The target is a PDZ domain-containing protein from Rhabditida.

Target sequence: MNPCPRLCNLEKSQPTDEFGYNMQEEKGLGHFIGTVDFGGIGFRAGLALGQRIVGVNGELIHPNTANTKVISLIKQDPLKIQLLVASEEVDRWFKQNKAEYSFDHAIVIRYPTLERTPVALKRRHHHHPALAVGANSVHS

Starting nanobody, numbered sequentially along the chain: QVQLVESGGGLVQAGGSLRLSCAASGFIFSSYTMAWYRQAPGKEREWVAAINIFGDVTKYADSVKGRFTISRDNAKNTVYLQMNSLKPEDTAVYYCYVKLEEDYWGQGTQVTVSA

Predicted complex (target, then binder):
Amino acid sequence: MNPCPRLCNLEKSQPTDEFGYNMQEEKGLGHFIGTVDFGGIGFRAGLALGQRIVGVNGELIHPNTANTKVISLIKQDPLKIQLLVASEEVDRWFKQNKAEYSFDHAIVIRYPTLERTPVALKRRHHHHPALAVGANSVHS
Amino acid sequence: QVQLVESGGGLVQAGGSLRLSCAASGFIFSSYTMAWYRQAPGKEREWVAAINIFGDVTKYADSVKGRFTISRDNAKNTVYLQMNSLKPEDTAVYYCYVKLEEDYWGQGTQVTVSA
Repeated sequence: MNPCPRLCNLEKSQPTDEFGYNMQEEKGLGHFIGTVDFGGIGFRAGLALGQRIVGVNGELIHPNTANTKVISLIKQDPLKIQLLVASEEVDRWFKQNKAEYSFDHAIVIRYPTLERTPVALKRRHHHHPALAVGANSVHS
Repeated sequence: QVQLVESGGGLVQAGGSLRLSCAASGFIFSSYTMAWYRQAPGKEREWVAAINIFGDVTKYADSVKGRFTISRDNAKNTVYLQMNSLKPEDTAVYYCYVKLEEDYWGQGTQVTVSA
């Protein structure tokens, strides 16, 4: 067993760009990645539905970390976010073993930018409201 | 309801300075990143500068680095763009920008830099 979180570095070229994910708070359980736009900045950085956010910009995020604190960290840099995220399986192992997350022990995963086909039709709006599971959602 | 109102544009000689202001209302200003864009005639709107919610992290397009400074005053719901060492290439309509659920733009202020 080699449980390790992912360290995801997201960067926009300009403010109108989308990072291509949303965040949902589950009170008492923490902050989680919701939808992730296929081929977007978040997708290419390794974000996936259901990952718990366990760190932001070098600070660890616990299940009881205030939503306002998490949002302020996410908005600290207008163009960049560093997210440490754990799959449900990884987070379960850390919880069961009372292990502590660290930015120094994480996997960096990067997927290549997807090539566009020559005659593809473009969609105008491509994201929708966050999942309604009694959580707050933030899309950036 | 969301309003962004730019001011401070005008005509200036090359090498001169201008300070733009953008008064914001209709949203919680201190909770959002703010930015400036500009659009020259016949060109696409281009990003100029951005500032985080605290005012302590700023980003700039390469074409304006070292000459322009973005700042904000959260008590006054205002974002500023100090433009120094202006060039004719800086001639454009300058727009204040915020992203909430949707993109919001001011009506713009004209900056004209004469040779």

All structures, and every gain or loss in binding, were computed predictions that no measurement confirmed.

## Mutant 1: S31E/I53Q

S31E/I53Q ranked far lower than the starting design, which remained the incumbent. In the binder's CDR1, Glu31 kept the backbone hydrogen bond that Ser31 had made with Lys75, on a target helix. In CDR2, Gln53 lay against the same lysine, as Ile53 had. These similar contacts did not explain the drop, and neither change could be blamed individually.

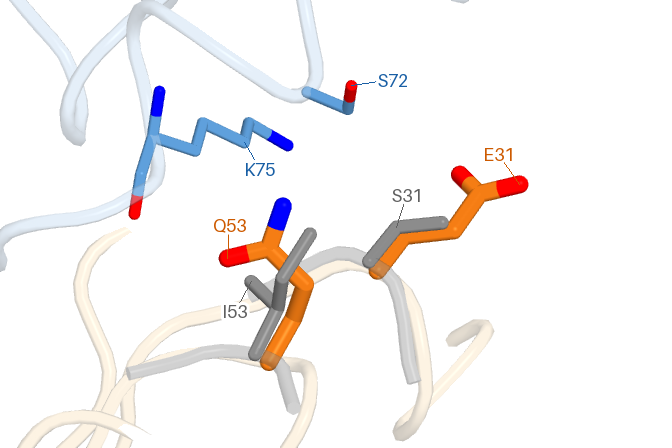
S31E and I53Q beside Ser72 and Lys75, with old side chains in gray, new ones in orange and target residues in blue. These views use one predicted model apiece and draw its polar contacts as dashes; some don't hold up in repeat predictions, and the text doesn't count them.

## Mutant 2: I53E

With I53E alone, the modelled interface deteriorated sharply. Binder Ile53 had rested against target Lys75, whereas the mutant could not be placed reliably on the target. A glutamate might seem a natural partner for lysine, but much of a lysine side chain is hydrocarbon, and this spot may have depended on nonpolar contact.

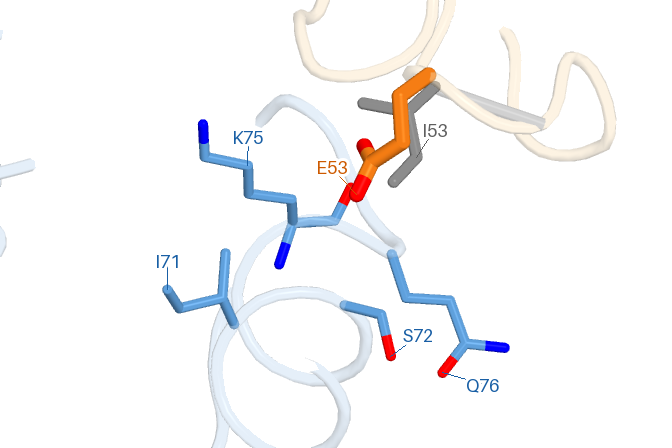
I53E overlaid on the incumbent's pose, near target Ile71, Ser72, Lys75 and Gln76.

## Mutant 3: K99T

K99T, in CDR3, ranked much lower than the incumbent. Binder Lys99 had formed a salt bridge with Glu18 in a target loop, and the mutant had no dependable pose. Threonine is short and neutral, so the loss of both reach and positive charge was a likely cause.

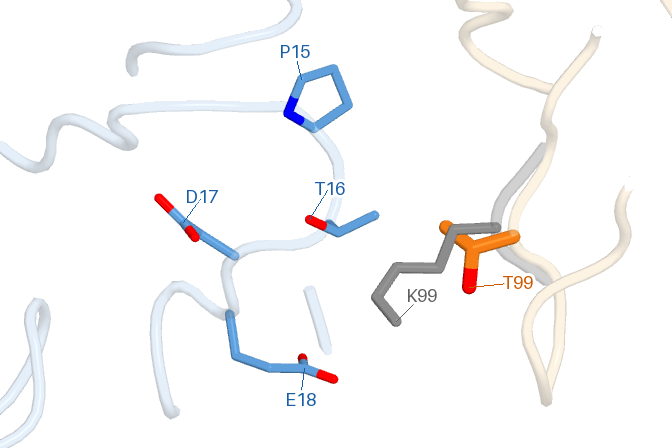
K99T laid onto the incumbent's pose beside target Pro15 through Glu18.

## Mutant 4: F54L/Y97R

The pair F54L/Y97R brought a large deterioration in the modelled interface. Binder Phe54, in CDR2, had only grazed target Ser72, while Tyr97, in CDR3, had lain against target Pro15 and Thr16. The mutant's placement was uncertain. Exchanging an aromatic ring for a charged side chain may have spoiled the packing on that loop, although the effect of F54L could not be separated out.

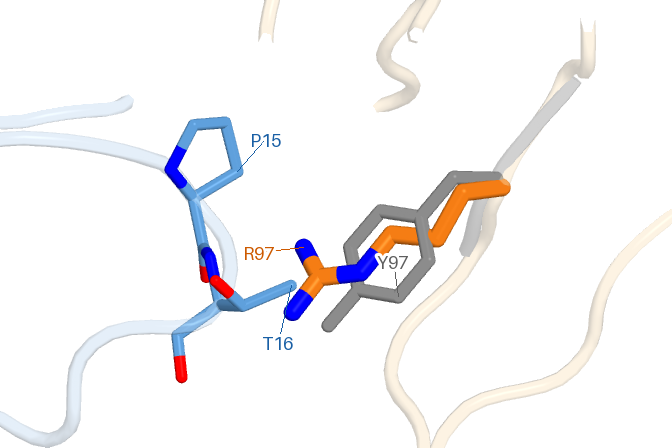
Y97R superimposed on the incumbent's pose, with target Pro15 and Thr16.

## Mutant 5: I53V/V57I

I53V/V57I ranked far below the incumbent. In the binder's CDR2, Ile53 had contacted target Lys75 and Val57 had contacted target Pro78, but no trustworthy arrangement emerged for their replacements. One side chain lost a carbon and the other gained one, with both staying nonpolar. This suggested that shape mattered here as well as hydrophobicity.

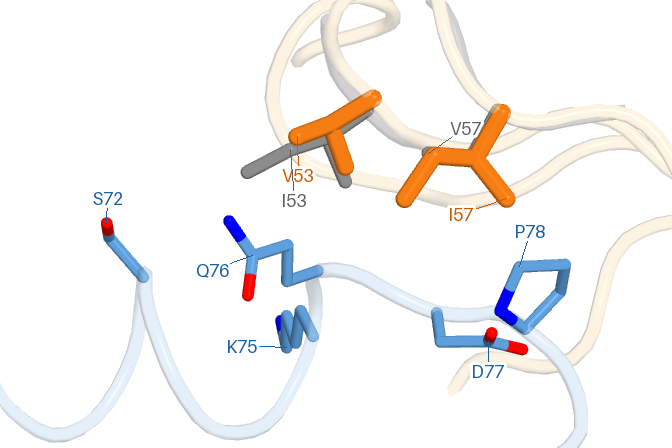
I53V and V57I with target Ser72 and Lys75 through Pro78.

## Mutant 6: S31D

With S31D the modelled interface improved, and this mutant became the incumbent. Binder Asp31 made the same backbone hydrogen bond with target Lys75 as serine had, so no new contact accounted for the gain. A negative charge near the lysine may have helped through longer-range attraction, though no salt bridge appeared. The earlier glutamate at this position had come with I53Q and so offered no clean comparison.

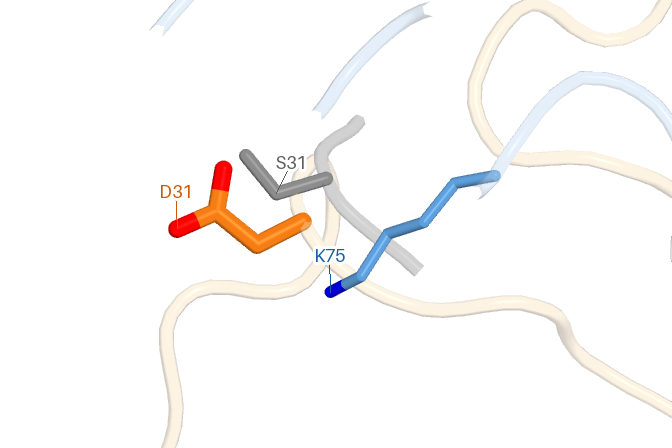
S31D next to target Lys75.

## Mutant 7: V57I/K99L

V57I/K99L ranked far lower than the new incumbent. Binder Val57 had touched target Asp77 and Pro78, and binder Lys99 had both packed against target Glu18 and paired with its charge. The mutant could not be positioned with confidence. Leucine, like threonine, cannot form that salt bridge, but V57I had also been part of an earlier steep drop, so either change could have contributed.

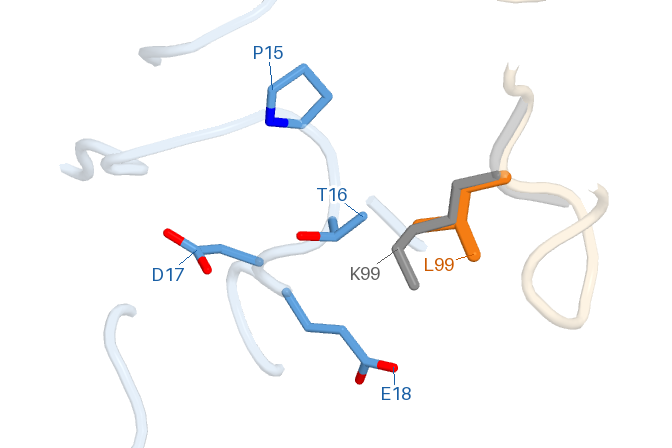
K99L overlaid on the incumbent's pose, alongside target Pro15 through Glu18.

## Mutant 8: Y32E/T33I

The CDR1 changes Y32E/T33I ranked higher and were carried forward with S31D. Binder Tyr32 had scarcely reached target Lys75, whereas Glu32 formed a salt bridge with it. Ile33 kept threonine's contact with target Pro78 and also leaned on Lys75, and binder Ile53 gained contact with target Ser72. The pair plausibly suited both parts of the lysine, with an acid for its charged tip and a nonpolar neighbour for its stem, but neither change was tested alone.

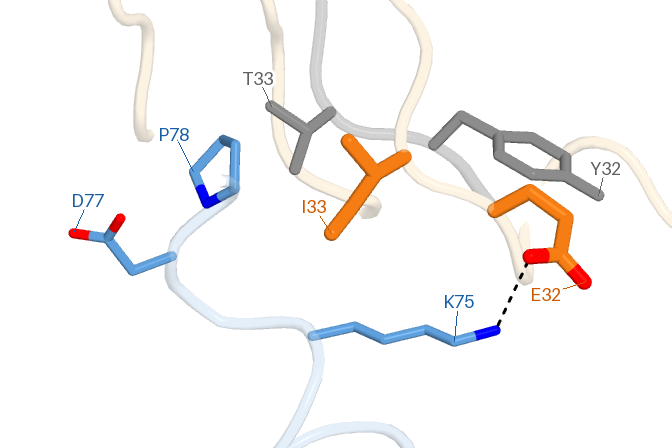
Y32E and T33I with target Lys75, Asp77 and Pro78.

## Mutant 9: I28T/E102R

I28T/E102R left the ranking about level, and the incumbent stayed. Neither binder position 28, in CDR1, nor 102, in CDR3, had a lasting contact with the target before or after. That was probably why even a charge reversal made so little difference.

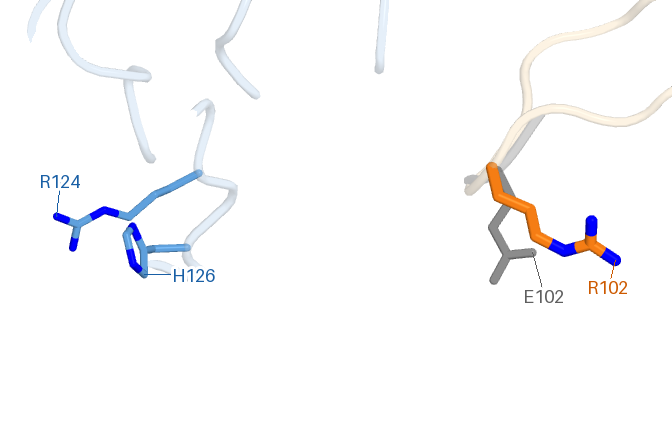
E102R with target Arg124 and His126.

## Mutant 10: I53P/T58P

I53P/T58P improved the modelled interface, and both CDR2 prolines joined the incumbent. Binder Pro53 still lay against target Lys75 but gave up isoleucine's contact with target Ser72. Position 58 made no consistent contact as either threonine or proline, so the contacts did not explain the gain. Proline restricts the backbone, and one or both changes may have steadied the loop in a suitable shape.

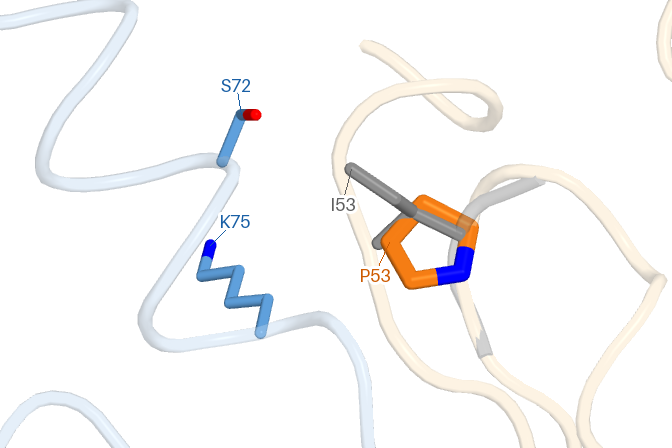
I53P beside target Ser72 and Lys75.

## Mutant 11: K59Y

After K59Y, in CDR2, the design ranked much lower. Binder Lys59 had formed a salt bridge with target Asp77 and stretched along Pro78 and Leu79, despite the nearby positive charge of target Lys80. The tyrosine mutant yielded no reliable pose. Any relief from repulsion was apparently outweighed by the lost charge pair, the bulk of the ring, or both.

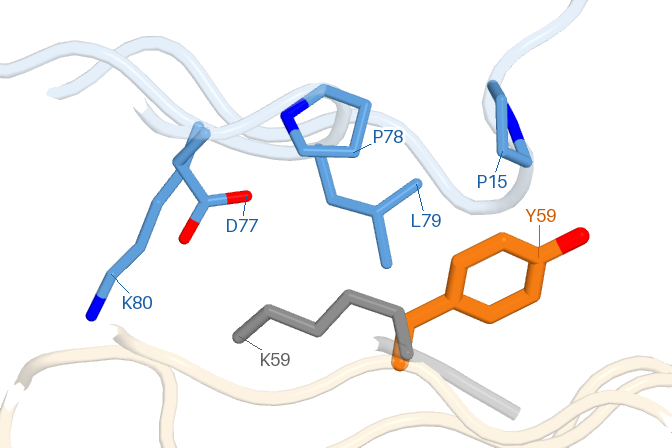
K59Y among target Pro15 and Asp77 through Lys80.

## Mutant 12: Y97F

Y97F ranked about the same as the incumbent and was not kept. Binder Phe97 covered target Pro15 and Thr16 as tyrosine had, suggesting that the hydroxyl was dispensable. Elsewhere, binder Lys99 gained a hydrogen bond to the backbone of target Thr16, while binder Asp103 came near the like charge of target Glu18. Those effects may have offset each other.

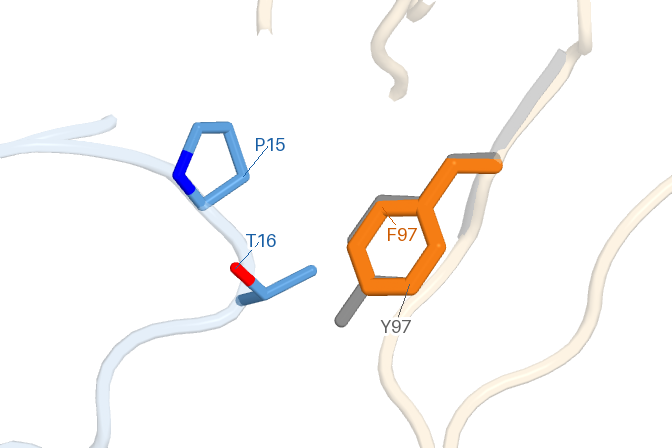
Y97F with target Pro15 and Thr16.

## Mutant 13: P53Y

The modelled interface deteriorated with P53Y. Binder Tyr53 kept the contact with target Lys75 and added one with target Ser72, so touching more of the target was no guarantee of a higher rank. Because Pro58 was still present, this mutant showed a preference for proline over tyrosine at position 53 itself, perhaps owing to its compact shape or constrained backbone.

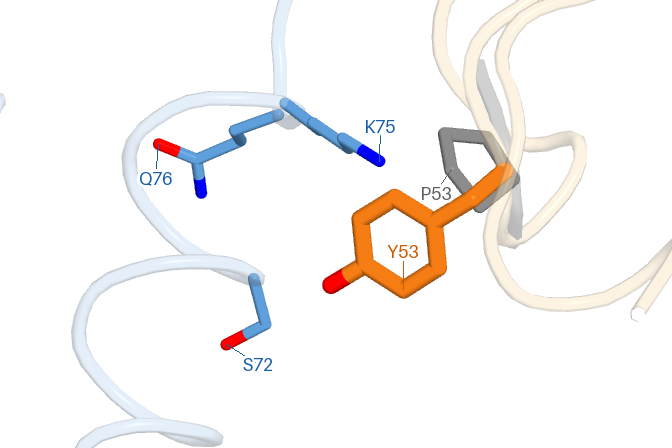
P53Y near target Ser72, Lys75 and Gln76.

## Mutant 14: I51T

I51T left the modelled interface essentially unchanged, and the incumbent kept its isoleucine. This CDR2 residue only brushed target Pro78 in either form. So marginal a contact presumably placed few demands on side-chain size or polarity.

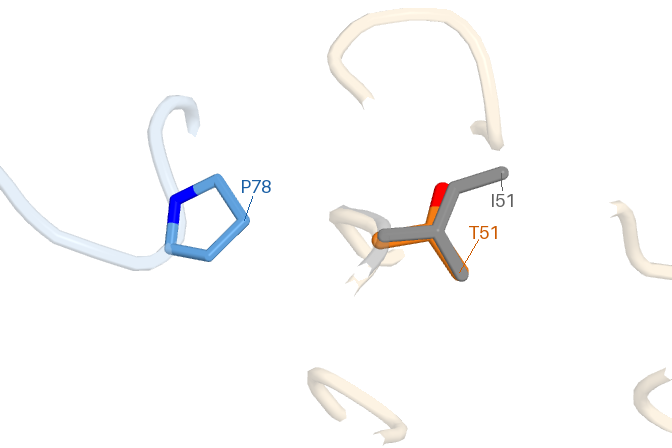
I51T beside target Pro78.

## Mutant 15: A50Y

A50Y sent the design far lower in rank. Binder Ala50, in CDR2, had sat against target Pro78, and with tyrosine there the complex could not be modelled convincingly. A space that suited a methyl group probably had no room for an aromatic ring.

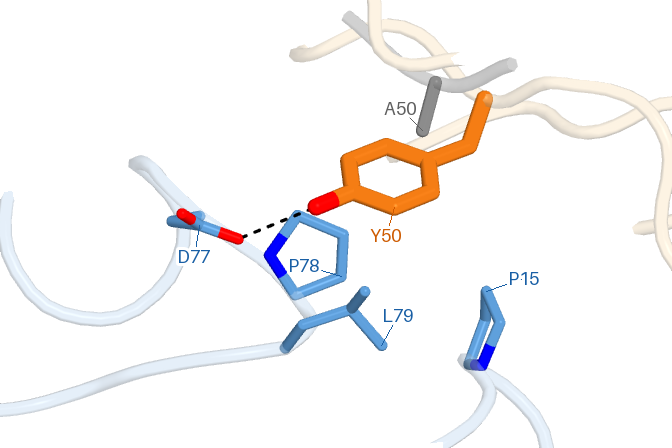
A50Y with target Pro15, Asp77, Pro78 and Leu79.

## Mutant 16: N52D/Y97H

N52D/Y97H ranked lower than the incumbent. In the binder's CDR2, Asp52 stayed against target Pro78 but lost the hydrogen bond that Asn52 had made to the backbone of target Gln76. Binder His97 retained the contacts with target Pro15 and Thr16, and binder Asp103 newly touched Thr16. Asparagine can donate a hydrogen bond to a backbone carbonyl and charged aspartate cannot, which offered a plausible reason, though the smaller, more polar ring at 97 may also have mattered.

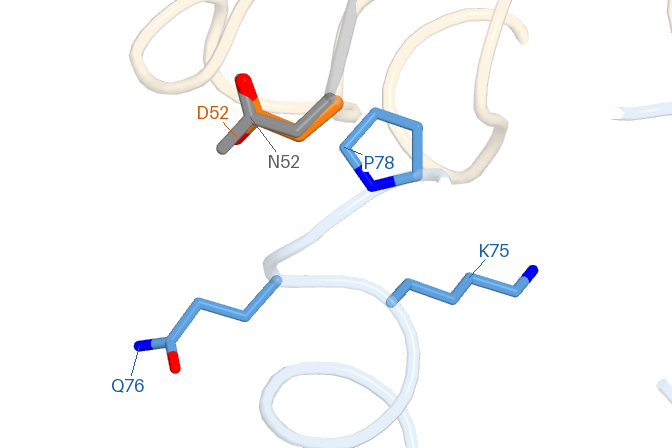
N52D alongside target Lys75, Gln76 and Pro78.

## Mutant 17: A35L/K59T

Under A35L/K59T the modelled interface deteriorated greatly. Binder Leu35, in CDR1, contacted target Pro15 as alanine had, while Thr59 stayed against target Pro78 and Leu79 but lost the salt bridge to Asp77. The binder also shifted, bringing its Ala50 against target Pro15. Its framework residue Tyr37 lost contact with that proline, along with hydrogen bonds to target Gln14 and the Thr16 backbone. Extra bulk at 35, the missing charge at 59, or both could have caused the shift.

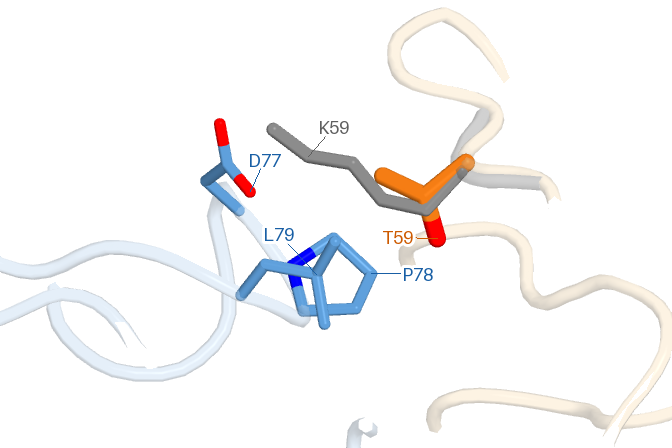
K59T with target Asp77, Pro78 and Leu79, the incumbent laid onto the new pose.

## Mutant 18: A50G

A50G ranked far lower, leaving the incumbent in place. Binder Gly50 hardly reached target Pro78, which alanine had pressed against. Binder Tyr37 also lost its packing against target Pro15, as did binder Lys99 against target Thr16. Together with A50Y, this suggested a narrow size requirement, with tyrosine too large and glycine leaving a gap or loosening the backbone.

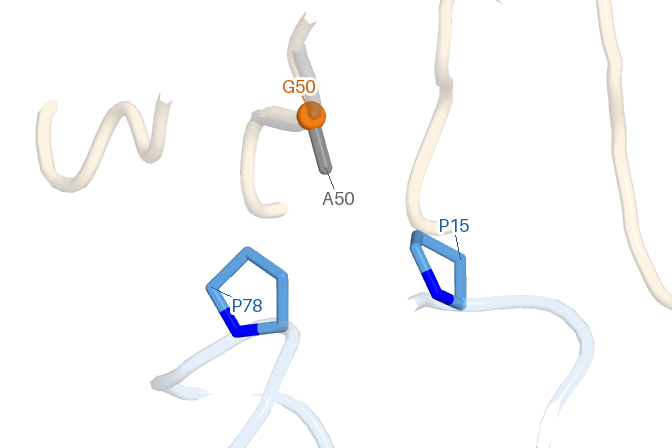
A50G with target Pro15 and Pro78.

## The final design

The best design was mutant 10, carrying S31D/Y32E/T33I/I53P/T58P. It ranked far higher than the starting nanobody, and its interface was predicted with confidence.

Final sequence: QVQLVESGGGLVQAGGSLRLSCAASGFIFSDEIMAWYRQAPGKEREWVAAINPFGDVPKYADSVKGRFTISRDNAKNTVYLQMNSLKPEDTAVYYCYVKLEEDYWGQGTQVTVSA

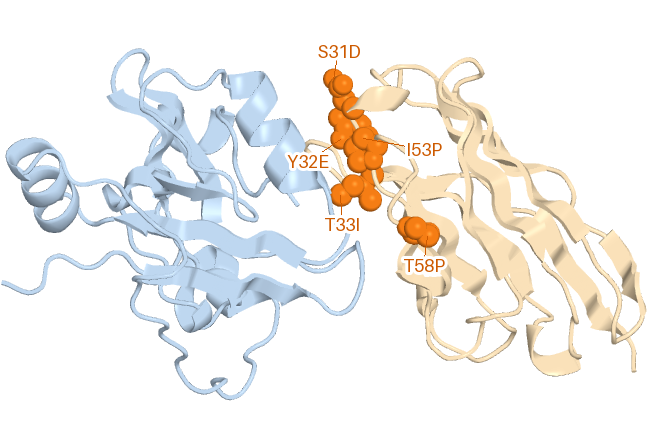
The whole final complex, with the target in pale blue, the binder in pale orange and side chains that differ from the start as orange spheres.

## What the predictions favored

Around the target's helical Lys75, the predictions favored acidic side chains at binder positions 31 and 32, with nonpolar Ile33 and Pro53 alongside. Asp31 helped on its own, whereas Glu32 arrived with Ile33, and Pro53 with Pro58.

Along the target's Gln76 to Leu79 stretch, they favored a small alanine at binder position 50, a hydrogen-bonding asparagine at 52, valine at 57 and a lysine at 59 to pair with target Asp77. The evidence for 52 and 57 came only from double changes.

At the target's Gln14 to Glu18 loop, they favored tyrosine or phenylalanine at binder position 97 and a lysine at 99 to pair with Glu18. Binder Ala35 and the framework aromatics Tyr37, Trp47 and Trp105 also met this loop, although those aromatics were never varied.

The predictions argued against replacing either salt-bridging lysine, putting tyrosine or glycine at 50, or putting glutamate or tyrosine at 53. Overall, they favored a binder that kept its close fit around target Pro15 and Pro78 and offered opposite charges to target Glu18, Lys75 and Asp77.